# Reshaping a minibinder for an HxlR-type helix-turn-helix protein

The target is an HTH hxlR-type domain-containing protein from the Terrabacteria group: MKECDCLRRNEEQKCFVAVNEALQVIHNKWAFQVITQLYYSRQRFNQLRRNVGDLSVKSLIDTLRHLEQLQIVNREVYPTIPVSVEYSLTEKGKEYRKVLLQMREWGEKWMLDSENAERQ

The starting binder has 64 residues: PASGLSIEEVLARHAKPQERLISDMDELAKSSSKKERRRLKRDILTMLDLILFYFDEIEDFKKQ

Predicted structure:
């Protein structure tokens, strides 16, 4: 019984870390747009920069490093002249559509219900 | 695809709904007005619908 409680608490802690990571990605418009572009096809850095549009080179680099650290984006380096770098979505990254779908379904069901929306 | 848009147009049209979703979430966090919070919640759900519709369009293009 206490062992079951410890397992639930440990799993809840892992869930909070994962939820915070998902929220960080959703709340970052550049991360969102990068994920959308790579959802269609893998891209090289300059191609991605042109397709995402109005962001600085530094902002795109920072966004891609963040997404790579979260294992949402895969980065491959090819020893060409000059060096070629390609970005693609991981399987984890492809699942962000499912996160958005679940948020939409949960929100429609619960956010606009007058009884659930009424609190103090 | 049902929209009649090219893939380039679908990918470009994702940006504004995504930006508006984030802005609405920020405004909702600051809002104390019950009427404004309801408007923002409805707009958030609408932006999610639009974003998901464009993801479906991308999937349709990938199946070709």
């Amino acid at each position: 019984m206490k062992e079951c409680d410890c397992l639930r608490r440990n799993e809840e802690q892992k869930c909070f870390v994962a939820v915070n990571e998902a929220l960080q990605v959703i709340h970052n418009k550049w991360a969102f747009q990068v994920i959308t572009q790579l959802y269609y096809s893998r891209q090289r850095f300059n191609q991605l920069r042109r397709n995402v549009g109005d962001l600085s080179v530094k902002s795109l680099i920072d966004t891609l490093r963040h997404l790579e650290q979260l294992q949402i984006v895969n980065r491959e380096v090819y020893p060409t002249i000059p060096v070629s770098v390609e970005y693609s979505l991981t399987e984890k990254g492809k699942e962000y559509r499912k996160v958005l779908l679940q948020m939409r379904e949960w929100g429609e069901k619960w956010m606009l219900d007058s009884e659930n929306a009424e609190r103090q | 695809p049902a929209s009649g848009l090219s893939i380039e147009e679908v990918l470009a049209r994702h940006a504004k709904p995504q930006e508006r979703l984030i802005s609405d979430m920020d405004e909702l966090a600051k809002s104390s007005s019950k009427k404004e919070r309801r408007r923002l919640k409805r707009d958030i759900l609408t932006m999610l619908d639009l974003i998901l519709f464009y993801f479906d369009e991308i999937e349709d293009f990938k199946k070709q």

The site is mostly helical. One stretch of the target offers Ile26, Phe32, Thr36, Tyr39 and Tyr40, while another mixes nonpolar Leu100, Leu101 and Met103 with charged Arg97, Arg104 and Glu108. The binder's first helix lies along the former stretch, and its second helix spans both.

All structures and binding changes here are computational predictions, not observations. Each candidate makes substitutions in the template, meaning the best binder so far.

## Methionine in place of His14

Is this substitution predicted to strengthen or weaken the complex? It strengthens it, and the candidate becomes the template.

Histidine rests against the target's Thr36, while methionine also reaches Phe32. A flexible, nonpolar chain plausibly suits that aromatic ring well enough to outweigh the hydrogen bonds lost by binder Gln18 and Asp26.

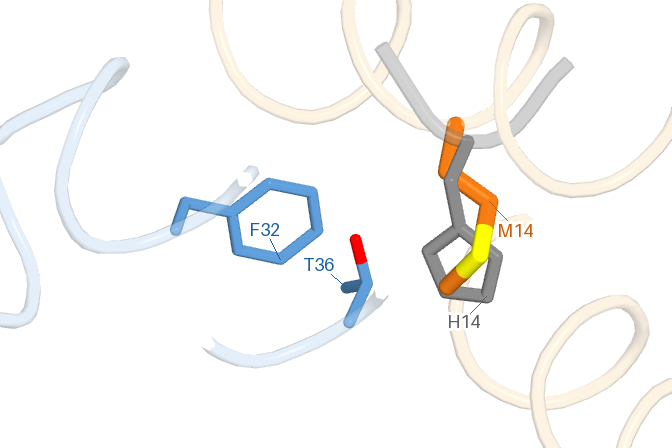
Methionine (orange) in place of His14 (gray), with target Phe32 and Thr36 in blue. The close-ups each come from a single predicted structure, whose polar contacts are dashed; some don't hold up in repeat predictions, and the text doesn't count them.

## Tyrosine in place of Lys41, methionine in place of Ile51, glutamine in place of Ile58

Is this candidate expected to bind worse than the template? Yes, far worse.

In the template, Lys41 forms a salt bridge with target Glu115, Ile51 touches target Phe32, and Ile58 meets target Tyr39 and Tyr40. The candidate cannot be placed reliably, so its contacts are unknown.

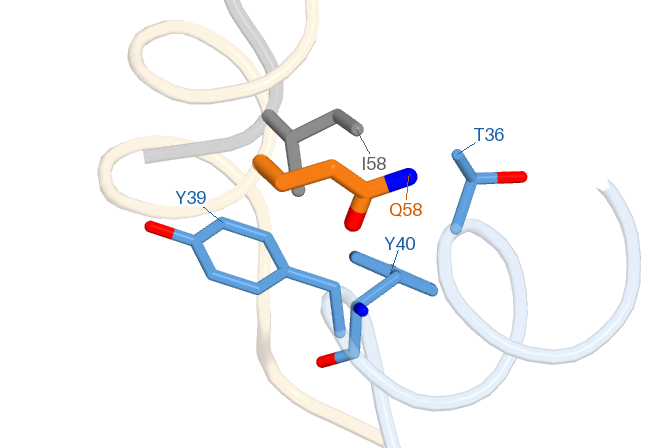
Glutamine in place of Ile58, overlaid on the template's pose near target Tyr39 and Tyr40.

## Alanine in place of Leu11

How would binding shift with alanine here? It is predicted to weaken sharply.

Leucine lies across the target's Thr36, Gln37 and Tyr40. No dependable arrangement emerges with alanine, whose lone methyl group is probably too small to cover that surface.

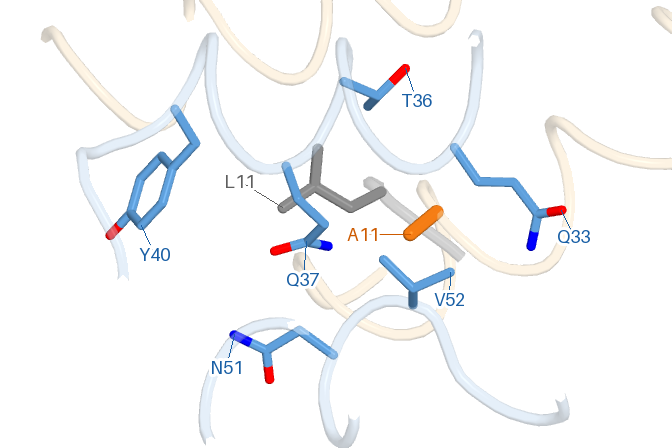
Alanine in place of Leu11, near target Thr36, Gln37 and Tyr40.

## Aspartate in place of Phe61

Does this candidate lose predicted affinity? Yes, it does.

Phenylalanine only grazes the target's Tyr40, whereas aspartate hydrogen-bonds to it. The new bond may not repay the cost of drawing water away from a charged group.

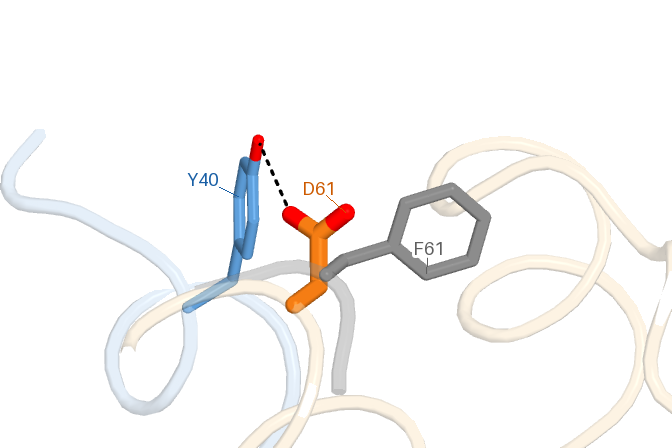
Aspartate in place of Phe61, beside target Tyr40.

## Arginine in place of Gln18

Is modelled binding enhanced by arginine here? Yes, and the substitution is carried forward.

Like glutamine, arginine hydrogen-bonds to the backbone of target Ile26 and leans on Lys29 and Phe32. It also packs against Ile26, as binder Leu21 now does. The longer chain seems to add contact while preserving a polar anchor.

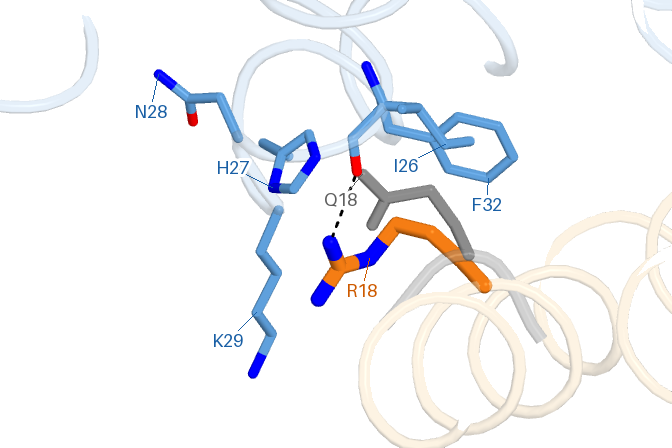
Arginine in place of Gln18, near target Ile26, Lys29 and Phe32.

## Methionine in place of Arg37, lysine in place of Leu45, valine in place of Leu52

What impact do these substitutions have on computed binding strength? It decreases greatly.

Position 37 has no lasting contact either way. Lys45 loses leucine's contact with target Gly107 and a backbone hydrogen bond to Arg104. Val52 keeps target Leu100 and Leu101 but no longer reaches Arg104. Thinner packing may be responsible, even though binder Ile51 gains target Leu100.

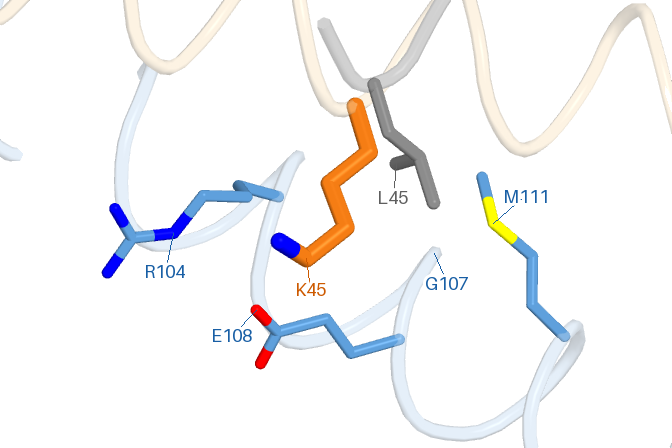
Lysine in place of Leu45, near target Arg104, Gly107 and Glu108.

## Tyrosine in place of Leu45

Does tyrosine strengthen or weaken the modelled complex? It weakens it.

Tyrosine gains a hydrogen bond to target Glu108 but gives up the Gly107 contact and the backbone hydrogen bond to Arg104. Leucine may fit more closely against the shallow surface that glycine leaves.

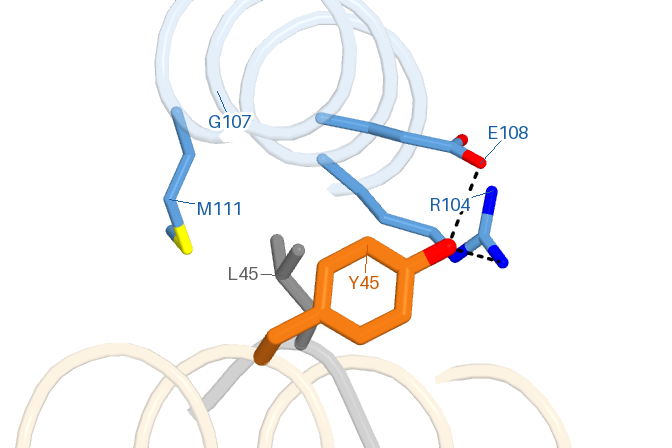
Tyrosine in place of Leu45, near target Arg104, Gly107 and Glu108.

## Asparagine in place of Arg38, isoleucine in place of Leu48 and of Phe55

Is predicted binding worse than the template's? Yes, by a wide margin.

The original residues touch target Glu115 from position 38, Met103 and Arg104 from 48, and Thr36, Tyr39, Arg97 and Leu100 from 55. The candidate's placement is uncertain. Losing a ring that bridges both stretches could be costly, but that substitution is not tested alone.

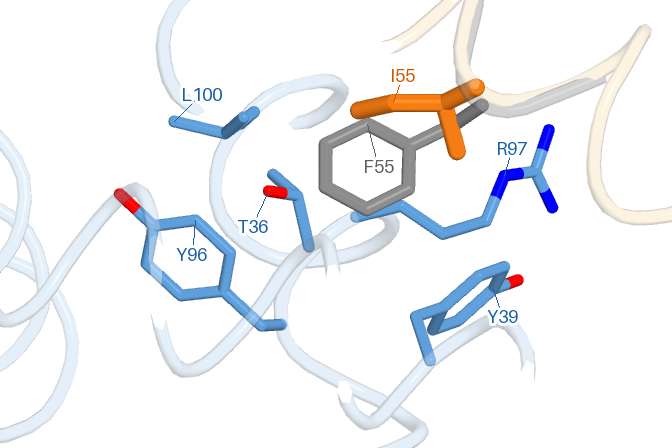
Isoleucine in place of Phe55, overlaid on the template's pose near target Thr36, Tyr39, Arg97 and Leu100.

## Tryptophan in place of Arg18, glutamine in place of Met25, tyrosine in place of Glu59

How is binding expected to shift with this trio? It would likely weaken greatly.

The template's Arg18 and Glu59 hydrogen-bond to target Ile26 and Tyr39 respectively, while its Met25 just brushes target His27. The candidate has no trustworthy fit, perhaps because two polar anchors change at once.

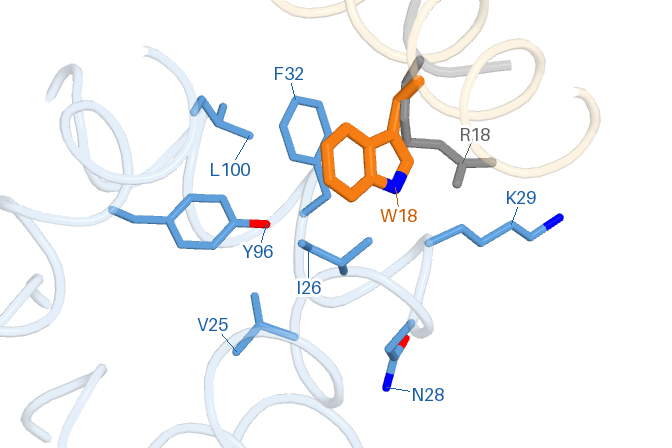
Tryptophan in place of Arg18, near target Ile26, Lys29 and Phe32.

## Isoleucine in place of Lys41

Does isoleucine cost the binder affinity? No, predicted affinity is about the same, and the template keeps lysine.

Both side chains rest on the target's Met111, suggesting that a stretch of hydrocarbon is enough here.

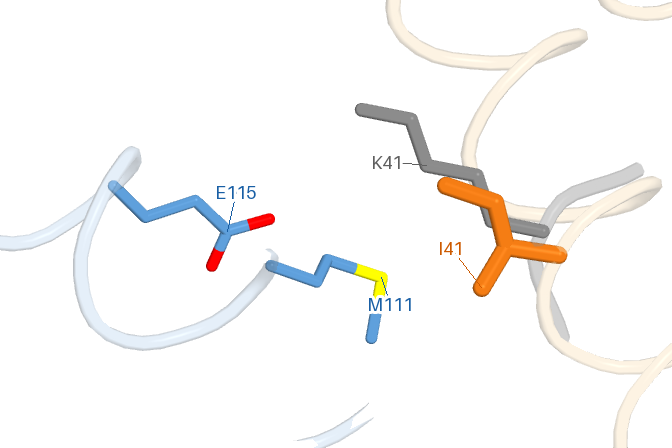
Isoleucine in place of Lys41, near target Met111 and Glu115.

## Threonine in place of Pro17, glutamine in place of Arg38, phenylalanine in place of Leu48

Is computed binding enhanced in this candidate? Yes, and all three substitutions enter the template.

Phe48 keeps leucine's contacts with target Met103 and Arg104 and adds Leu100. Gln38 lets go of target Glu115, and position 17 still has no steady partner. Elsewhere, binder Ala15 and Arg18 gain contacts while Met14 and Phe55 shed some. The larger ring may fill space better, and removing proline may steady the helix, but their shares cannot be separated.

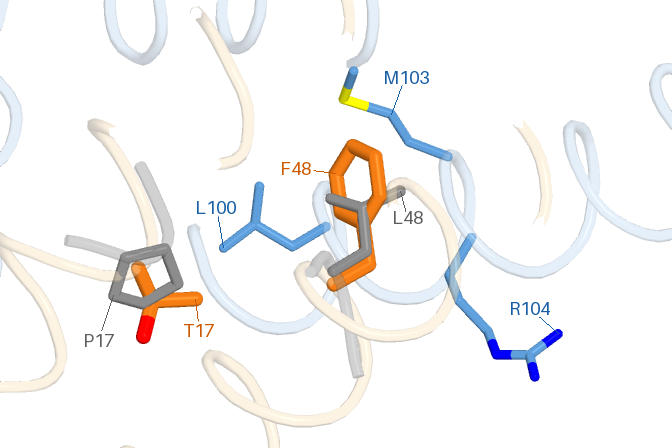
Phenylalanine in place of Leu48 and threonine in place of Pro17, with target Leu100, Met103 and Arg104.

## Valine in place of Phe48

What does valine do to predicted binding strength? It lowers it.

Valine retains target Arg104 but falls short of Leu100 and Met103. Although binder Phe55 regains target Thr36, position 48 appears to need a longer nonpolar reach.

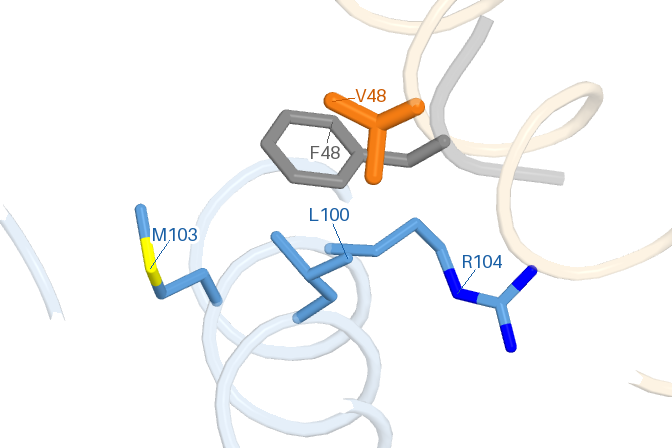
Valine in place of Phe48, near target Leu100, Met103 and Arg104.

## Leucine in place of Ala15, arginine in place of Ile22, threonine in place of Asp56

Do these substitutions strengthen or weaken the predicted complex? They weaken it severely.

Position 15 still touches target Gln33. Arg22 keeps target His27 but loses Ile26, and Thr56 trades a salt bridge with target Arg97 for a hydrogen bond. Binder Leu11 also slips off target Gln37. Lost packing and lost charge pairing could both contribute.

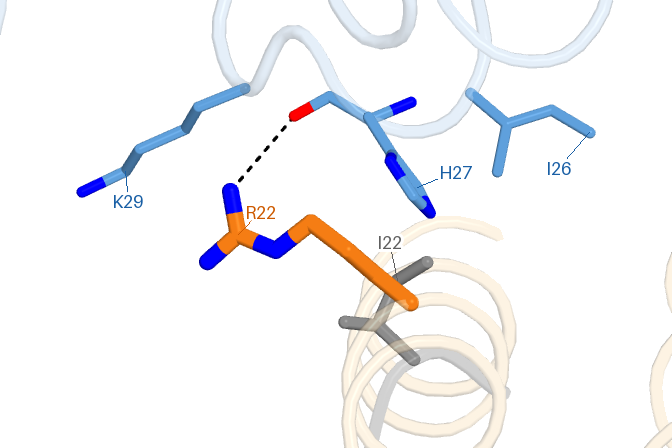
Arginine in place of Ile22, near target Ile26, His27 and Lys29.

## Phenylalanine in place of Leu11, leucine in place of Ile51, glutamate in place of Asp60

Is this candidate worse at binding than the template? No, it is predicted to be better, and it becomes the template.

Phe11 adds target Tyr40 to Thr36 and Gln37, and Leu51 adds target Leu100 to Phe32. Position 60 stays without a steady contact. Binder Met14 and Phe55 recover target Phe32 and Thr36 respectively. Fuller nonpolar packing probably helps, though no single substitution can claim the gain.

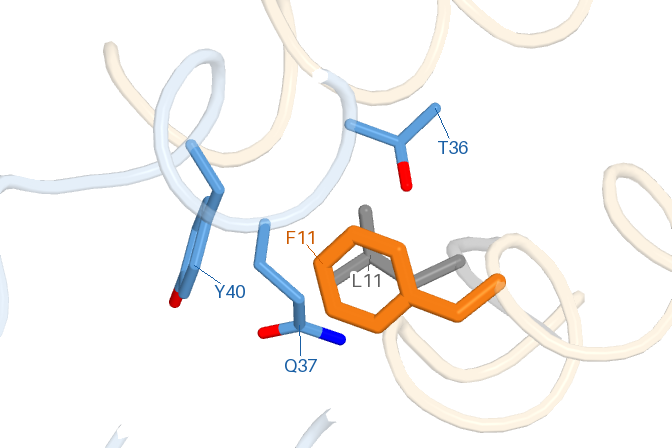
Phenylalanine in place of Leu11, near target Thr36, Gln37 and Tyr40.

## Tryptophan in place of Arg18, glycine in place of Leu52, tyrosine in place of Lys62

How would modelled binding respond to these three? It would fall steeply.

Binder Arg18 and Lys62 hydrogen-bond to the target's backbone, and Leu52 nestles among target Arg97, Leu100, Leu101 and Arg104. The new contacts cannot be established, but glycine has no side chain to fill that space and tends to loosen helices.

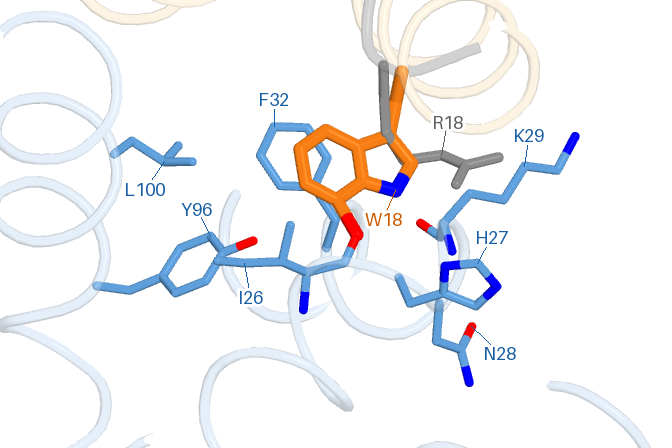
Tryptophan in place of Arg18, near target Ile26, His27, Lys29 and Phe32.

## Methionine in place of Arg18

Does this candidate lose computed affinity? Yes, a great deal.

Methionine keeps target Phe32 but loses Ile26 and Lys29, and binder Leu21 also leaves Ile26. New contacts from binder Glu19 and Phe55 do not compensate. Unlike glutamine and arginine, methionine's side chain cannot donate a hydrogen bond to the target's backbone, which likely matters.

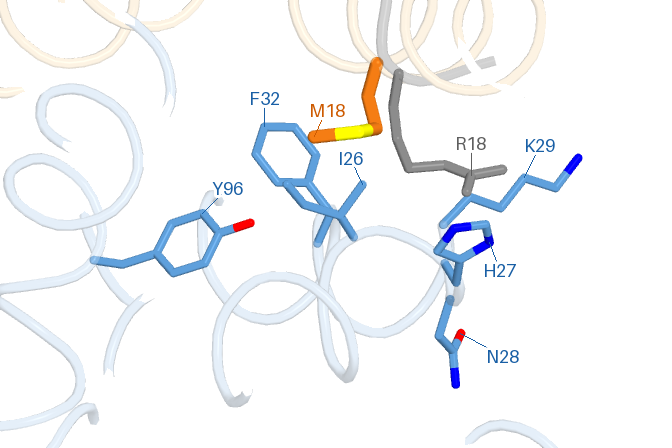
Methionine in place of Arg18, near target Ile26, Lys29 and Phe32.

## Leucine in place of Met14

Is predicted binding enhanced by leucine? No, it is essentially unaltered, so methionine stays.

Both residues cover target Phe32 and Thr36, which suggests that either medium-sized nonpolar chain serves. An added contact between binder Phe55 and target Phe32 brings no clear benefit.

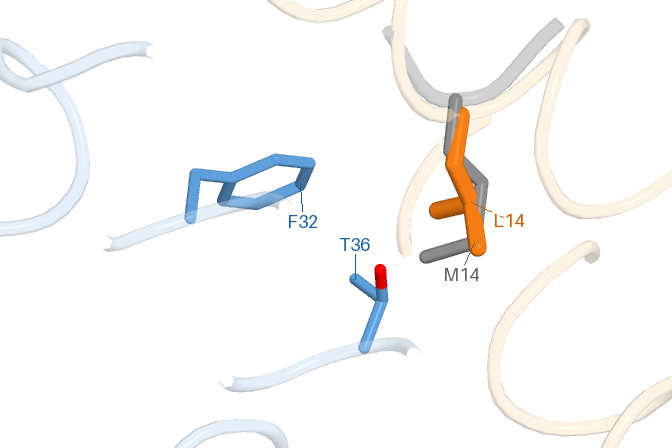
Leucine in place of Met14, beside target Phe32 and Thr36.

## Leucine in place of Phe11, phenylalanine in place of Met14, valine in place of Ile58

What is the expected impact on binding strength? It drops sharply.

The template's three residues together cover target Phe32, Thr36, Gln37, Tyr39 and Tyr40, and the candidate finds no convincing position. Earlier templates tolerate Leu11, so crowding at 14 or shorter reach at 58 is plausible, but unproven.

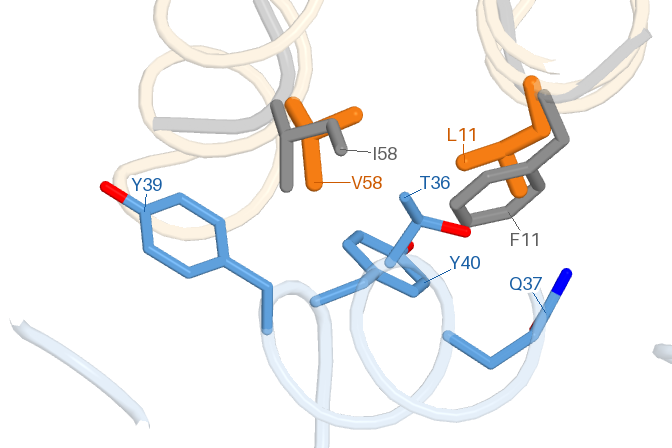
Leucine in place of Phe11 and valine in place of Ile58, overlaid on the template's pose near target Thr36, Gln37, Tyr39 and Tyr40.

## What the target wants from a binder

The best design carries Phe11, Met14, Thr17, Arg18, Gln38, Phe48, Leu51 and Glu60, and is predicted to bind far better than the starting binder.

Its sequence is: PASGLSIEEVFARMAKTRERLISDMDELAKSSSKKERQRLKRDILTMFDLLLFYFDEIEEFKKQ

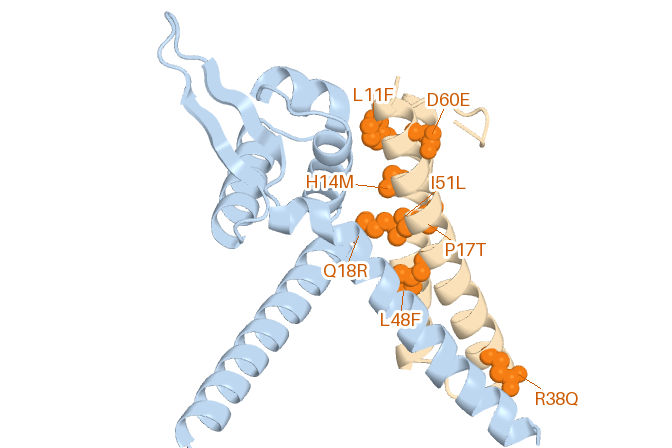
The final complex, with the target pale blue, the binder pale orange and the substituted side chains as orange spheres.

The predictions favor a well-filled nonpolar face. On the binder's first helix, that means leucine or phenylalanine at 11, near target Thr36 and Tyr40, and methionine or leucine at 14, against target Phe32. Position 18 favors a long hydrogen-bond donor for the backbone of target Ile26, with arginine the best tried.

On the second helix, they favor leucine at 45 over target Gly107 and phenylalanine at 48 against target Leu100 and Met103. Binder Leu51, Leu52, Phe55 and Ile58 complete the face, though their support comes from contacts and combined substitutions. Around it, binder Asp49 and Asp56 pair with target Arg104 and Arg97, and binder Glu59 and Lys62 hydrogen-bond to target Tyr39. Position 41 accepts lysine or isoleucine.

The predictions discourage small side chains at 11 or 48, removing the donor at 18, tyrosine at 45 and aspartate at 61. In those last two cases, modelled binding falls despite a new hydrogen bond.